Interviewer: The target is an AraC family transcriptional regulator from Lachnospiraceae: MPDLTKHNIPVAVINIIEWIRLYYNQPLTVQELAEMFGYNPTYLSSLFKKYTGYPLINYINRTRIAISKNLLINDITLKVRTIGKLCGFQDEKLFMKVFKKIEGITPTQYRDTFSHKHMNR

The starting minibinder is: SEEAIKAVQKLLEALKKAGRKANREMRAKGEENSPEGQKISEKINSLFAILFSLLYSLMGDDSIFFFFLNQ

Co-folded model of the target and the binder:
Amino acid sequence: MPDLTKHNIPVAVINIIEWIRLYYNQPLTVQELAEMFGYNPTYLSSLFKKYTGYPLINYINRTRIAISKNLLINDITLKVRTIGKLCGFQDEKLFMKVFKKIEGITPTQYRDTFSHKHMNR
Amino acid sequence: SEEAIKAVQKLLEALKKAGRKANREMRAKGEENSPEGQKISEKINSLFAILFSLLYSLMGDDSIFFFFLNQ
Repeated sequence: MPDLTKHNIPVAVINIIEWIRLYYNQPLTVQELAEMFGYNPTYLSSLFKKYTGYPLINYINRTRIAISKNLLINDITLKVRTIGKLCGFQDEKLFMKVFKKIEGITPTQYRDTFSHKHMNR
Repeated sequence: SEEAIKAVQKLLEALKKAGRKANREMRAKGEENSPEGQKISEKINSLFAILFSLLYSLMGDDSIFFFFLNQ
């Protein structure tokens, strides 16, 4: 059964996942999302973790990192700091820290390992 | 069409603003957990769900499964 609403997943959790998918590159806060969908921020974050496995802020960061991985390998002319900004990180150092925390390696190391153009040099 | 997708995206932004305003007003009155506050929150969430479903039907995506398919 592909319809997740039949598994009692709250509509708000689904809506937030979709909102993040579309707007990951913009400022997103737990407070703002909670207000948009009518929840207490602390309750929303724990509800989100219950159904997704991640606190809301961690889910936002993971979405941004997933997008950055595609950019790193598919457009090797984009500078790492530009990719971090395009994905919604406020500065390059934060992007580098979060990327390494999630992926275990730096964005440059990720690009060097998985880029076709790097492999053809 | 591309025009229809852009129109739905504009509706999403308008709903974001309206939803924040309505929920913030209910919280300021202490009514966020009242029947009226819950009905407003439910209506806002239902409208979001309709708009997302429409958007991904126009784009050809199954939005409900996107998160799980990319884990």

Designer: Every structure and binding effect here is a computed estimate that experiments would have to confirm.

Interviewer: Which direction does predicted binding move with S41G?

Designer: Nowhere; it stays about flat. Serine 41, on the binder's second helix, hydrogen-bonds to the backbone of target F37. Glycine makes no steady contact and the pose shifts, so that bond looks dispensable. The starting design remains the incumbent.

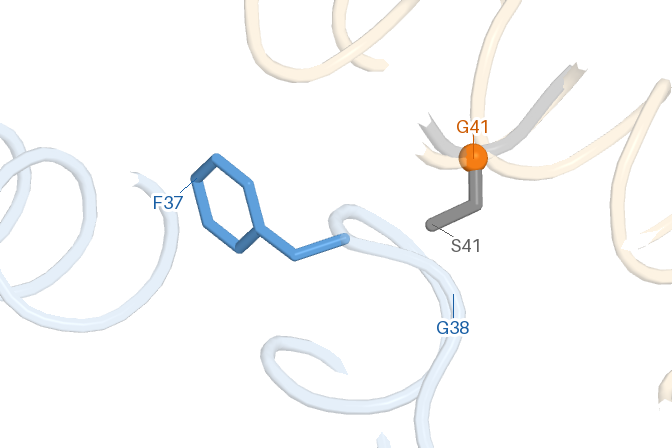
S41G beside target F37 and G38, with the old side chain gray, the new one orange and target residues blue. These views use one predicted model apiece and draw its polar contacts as dashes; the description keeps to bonds found in a majority of the models.

Interviewer: Can you tell me how binding shifts, if at all, with L12K?

Designer: The prediction shifts sharply downward, and no reliable pose emerges. Leucine 12, on the first helix, only grazes target W19, L22 and Y23, but a charge may be costly beside that greasy patch. Leucine stays.

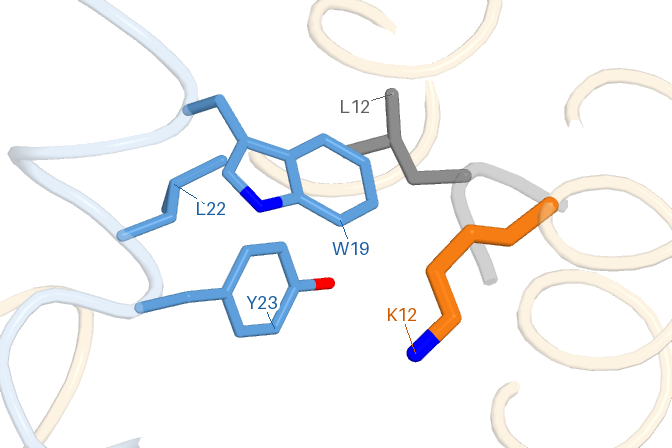
L12K near target W19, L22 and Y23.

Interviewer: Does F48S reduce the binder's affinity?

Designer: Yes, predicted affinity falls steeply, with no dependable pose. The second helix's F48 nestles against target N15, W19, M36 and F37. Small, polar serine probably leaves that largely hydrophobic surface unfilled, so phenylalanine is kept.

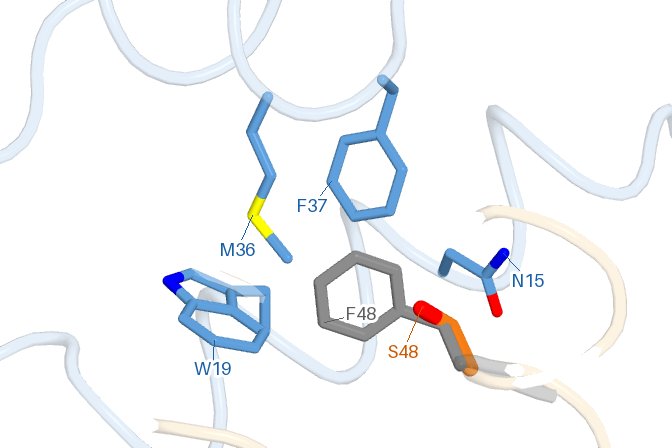
F48S with target N15, W19, M36 and F37.

Interviewer: Is the Q9Y variant going to bind worse?

Designer: No, it is predicted to bind better. Glutamine, on the first helix, hardly reaches target Y23, whereas tyrosine lies against both L22 and Y23. Covering that patch with a ring plausibly outweighs losing binder R27's salt bridge to target E35 and binder S41's hydrogen bond. This becomes the incumbent.

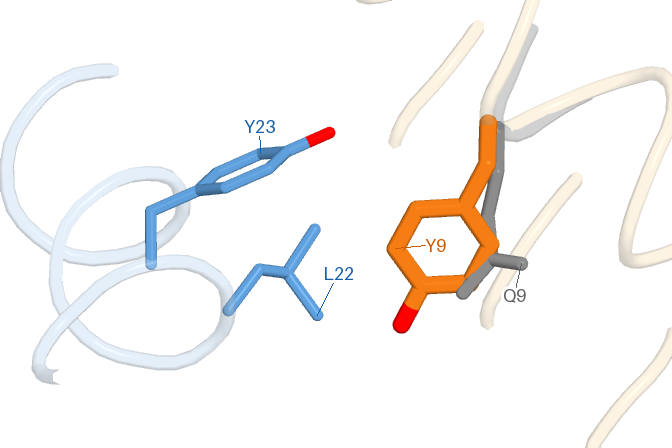
Q9Y beside target L22 and Y23.

Interviewer: In what direction, if any, would F68I move binding?

Designer: In none; the prediction stays put. Here the third helix's F68 rests on target I9 and I17, while isoleucine finds no steady partner. Neighboring binder residues I64 and F67 also lose contacts, suggesting this helix contributes little. The incumbent stands.

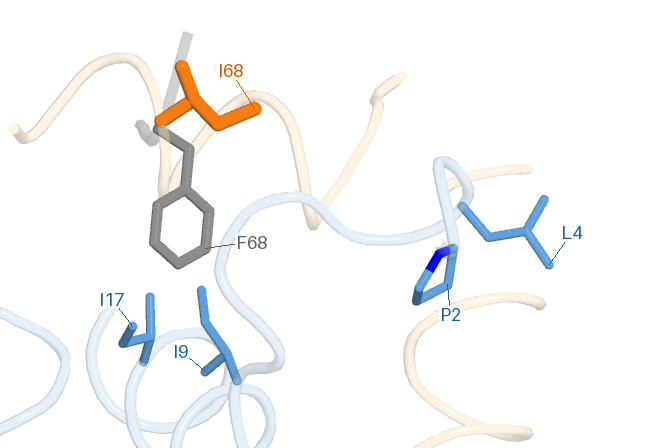
F68I with target P2, L4, I9 and I17.

Interviewer: Which way does binding go with Y56R?

Designer: Upward, in the prediction. The second helix's tyrosine hydrogen-bonds to target E18 and leans on E18 and R21. Arginine trades that for a salt bridge with E18, and the charge pairing may be what helps in this design. It joins the incumbent.

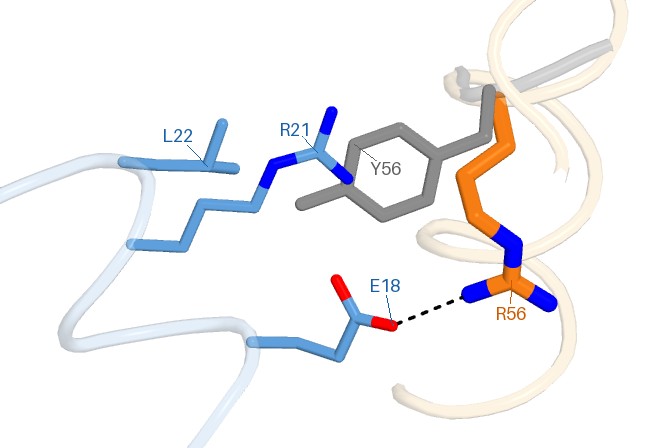
Y56R near target E18, R21 and L22.

Interviewer: How does binding shift, if at all, with E13Q, R20I, N23F and D61E together?

Designer: The computed binding shifts upward. On the first helix, Q13 keeps the hydrogen bond to target Y23 but loses glutamate's packing. I20 gives up arginine's salt bridges to target E32 and E35, yet still sits against both and M36. F23 replaces asparagine's hydrogen bonds to the backbone of target E35 and M36 with packing against E35, G38 and Y39. In the binder's loop, E61 preserves the salt bridge to target R21.

Added nonpolar contact could explain the gain, but no single substitution can be credited. All four go forward.

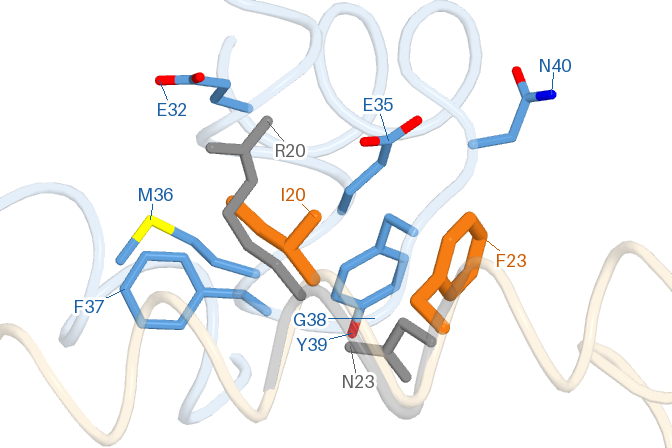
N23F and R20I with target E32, E35, M36, G38 and Y39.

Interviewer: Does F68V reduce affinity?

Designer: No, modelled affinity seems steady. Phenylalanine now touches target L4 and Y59. Valine instead meets target Y54, Y59, R62 and T63, while binder F66 picks up L4. The third helix appears to have several comparable ways to settle. F68 stays.

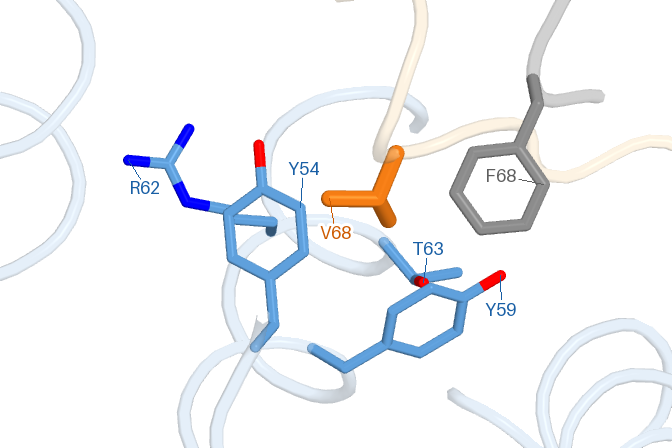
F68V with target Y54, Y59, R62 and T63, the old binder laid onto the new pose.

Interviewer: Will the S41R variant bind worse?

Designer: No, about equally, by the prediction. Serine now just brushes target F37 and G38. Arginine hydrogen-bonds to the G38 backbone and lies against Y39, but binder F23 moves from target E35 and Y39 to M36 and F37. Contacts seem to be traded for no net benefit, and serine remains.

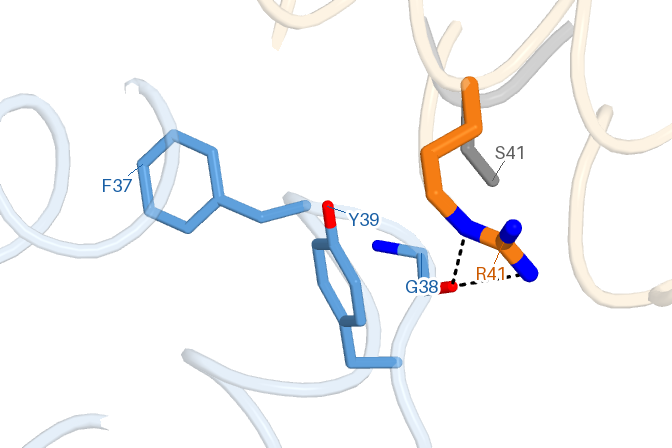
S41R beside target F37, G38 and Y39.

Interviewer: Where, if anywhere, would F65Q move binding?

Designer: It is expected to stay put. The third helix loses this ring's contact with target L4, and glutamine only skims target R21, while binder F67 gains target R62. The ring seems optional, though the incumbent keeps it.

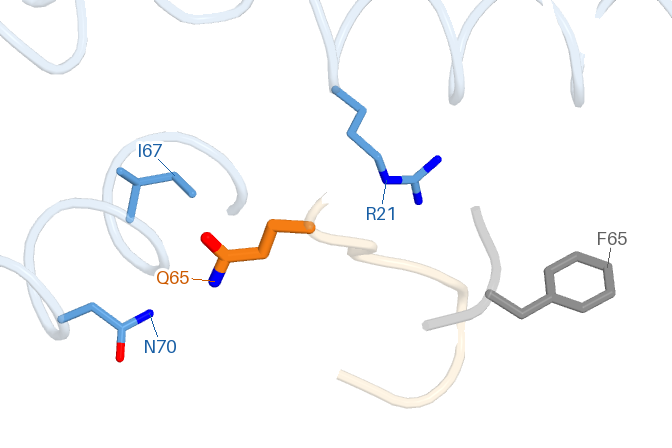
F65Q with target R21, I67 and N70, the old binder laid onto the new pose.

Interviewer: Which direction does binding move with R56Y?

Designer: Predicted binding stays roughly flat. The salt bridge to target E18 becomes a hydrogen bond, with the ring against E18, R21 and L22. Arginine's earlier advantage doesn't reappear, so it may depend on the rest of the binder, which has since changed. R56 is retained.

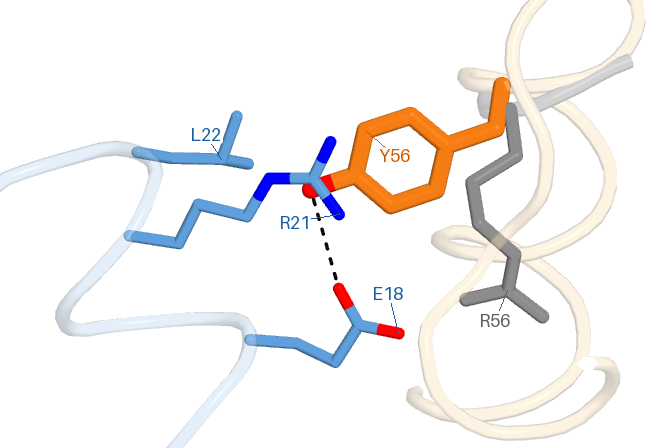
R56Y near target E18, R21 and L22.

Interviewer: Could you tell me whether binding shifts with K16E?

Designer: It shifts far downward in the model. The first helix's lysine lays its chain across target W19 and M36 and forms a salt bridge with E32. Glutamate scarcely touches target N15, the pose moves, and binder Q13 and I64 lose their holds on target Y23 and E18, respectively. Repulsion from E32 and lost packing are likely causes. Lysine stays.

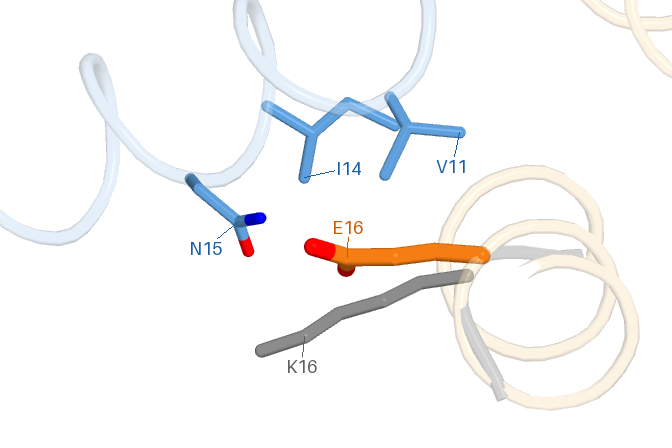
K16E with target V11, I14 and N15, the old binder laid onto the new pose.

Interviewer: Does S57I reduce affinity?

Designer: No, computed affinity holds steady. Neither side chain at this second-helix position makes lasting target contact, so the added bulk presumably has nothing to grip. Binder F65 leaves target L4 at no apparent cost. The incumbent is unchanged.

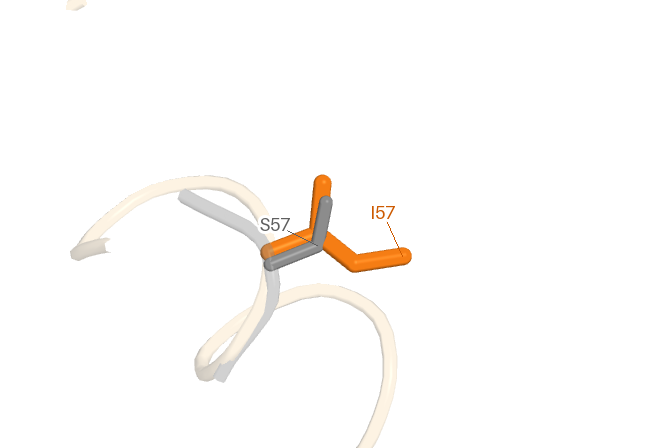
S57I, with no target residue close enough to draw.

Interviewer: Is I44M going to bind worse?

Designer: No, about equally is the prediction. Isoleucine, on the second helix, lightly touches target M36, and the more flexible methionine finds no steady contact. Binder F65 again lets go of target L4. Position 44 looks peripheral, and isoleucine stays.

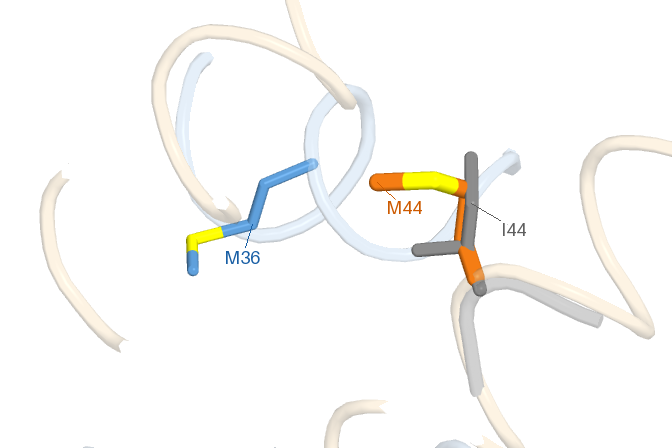
I44M near target M36.

Interviewer: In what direction, if any, would F23Y move binding?

Designer: No direction, as modelled. Tyrosine keeps the ring's contacts with target E35, G38 and Y39 and adds a hydrogen bond to the N40 backbone. That bond may merely replace one with water. The incumbent keeps F23.

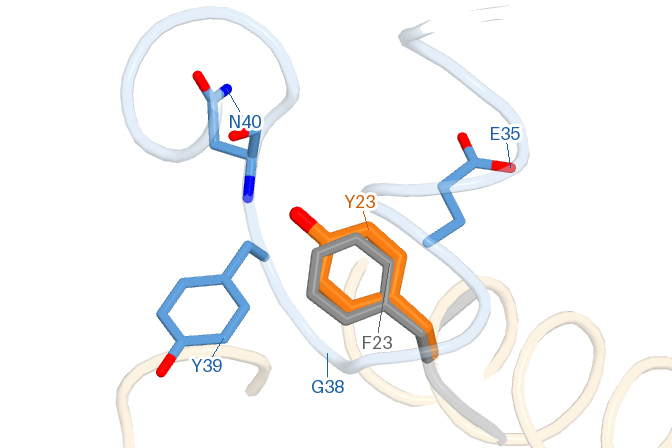
F23Y with target E35, G38, Y39 and N40.

Interviewer: Which way does binding move with L12I, K16D, F52N and F68Y combined?

Designer: Far downward in the prediction, with no trustworthy pose. In the incumbent, L12 rests on target W19, K16 engages W19, M36 and E32, F52 covers N15, E18, W19 and L22, and F68 touches L4 and Y59. Aspartate at 16 repeats the charge reversal of K16E, and asparagine at 52 removes a central ring. Both are plausible culprits, but neither is isolated. None of the four is kept.

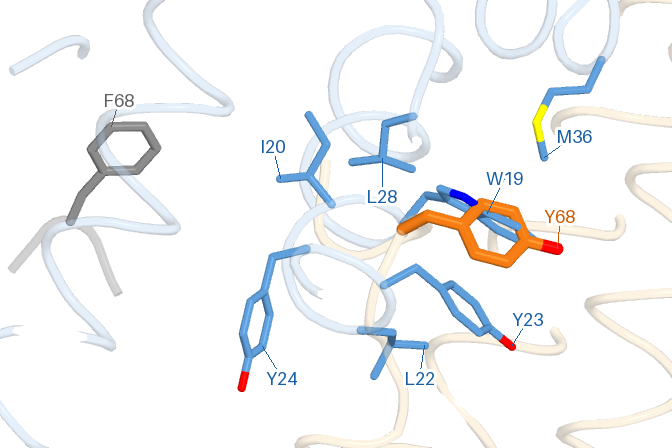
F68Y with target residues including W19, L22, Y23 and M36, the variant laid onto the earlier design's pose.

Interviewer: And how does binding shift, if at all, with Q13K?

Designer: It isn't predicted to shift appreciably. Glutamine's hydrogen bond to target Y23 gives way to lysine packing against that ring, apparently a fair exchange. Q13 stays.

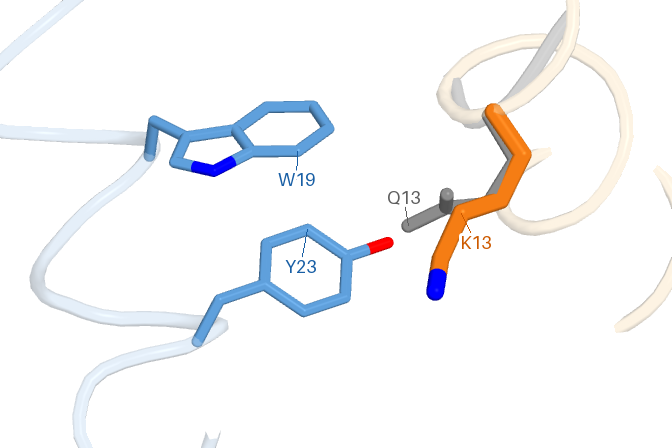
Q13K beside target W19 and Y23.

Interviewer: Which design comes out best overall?

Designer: The one carrying Q9Y, E13Q, R20I, N23F, Y56R and D61E. It has a confidently modelled interface and is predicted to bind far better than the start: SEEAIKAVYKLLQALKKAGIKAFREMRAKGEENSPEGQKISEKINSLFAILFSLLRSLMGEDSIFFFFLNQ

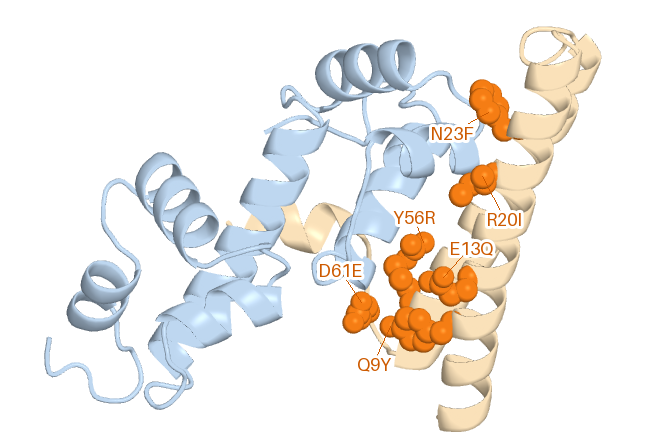
The final complex, with the target pale blue, the binder pale orange and side chains that differ from the start as orange spheres.

Interviewer: What does this target want from a binder?

Designer: The predictions favor hydrophobic coverage of target W19, L22, Y23, M36 and F37 by the binder's first two helices. That means a large ring at binder position 48, tyrosine at 9 and leucine at 12. Binder F52 and L55 share this surface, and N45 hydrogen-bonds to target N15 and the F37 backbone, though none of these is tested alone.

Around that core, they favor lysine at binder position 16, pairing with target E32, and accept arginine or tyrosine at 56 against target E18. Binder I20 and F23 belong to a favorable combination, and tyrosine serves about as well at 23. Binder positions 13, 41, 44, 57, 65 and 68 tolerate the individual substitutions tried, and extra contacts there bring no clear predicted gain. The things to avoid are lysine at 12, an acid at 16 and a small polar side chain at 48.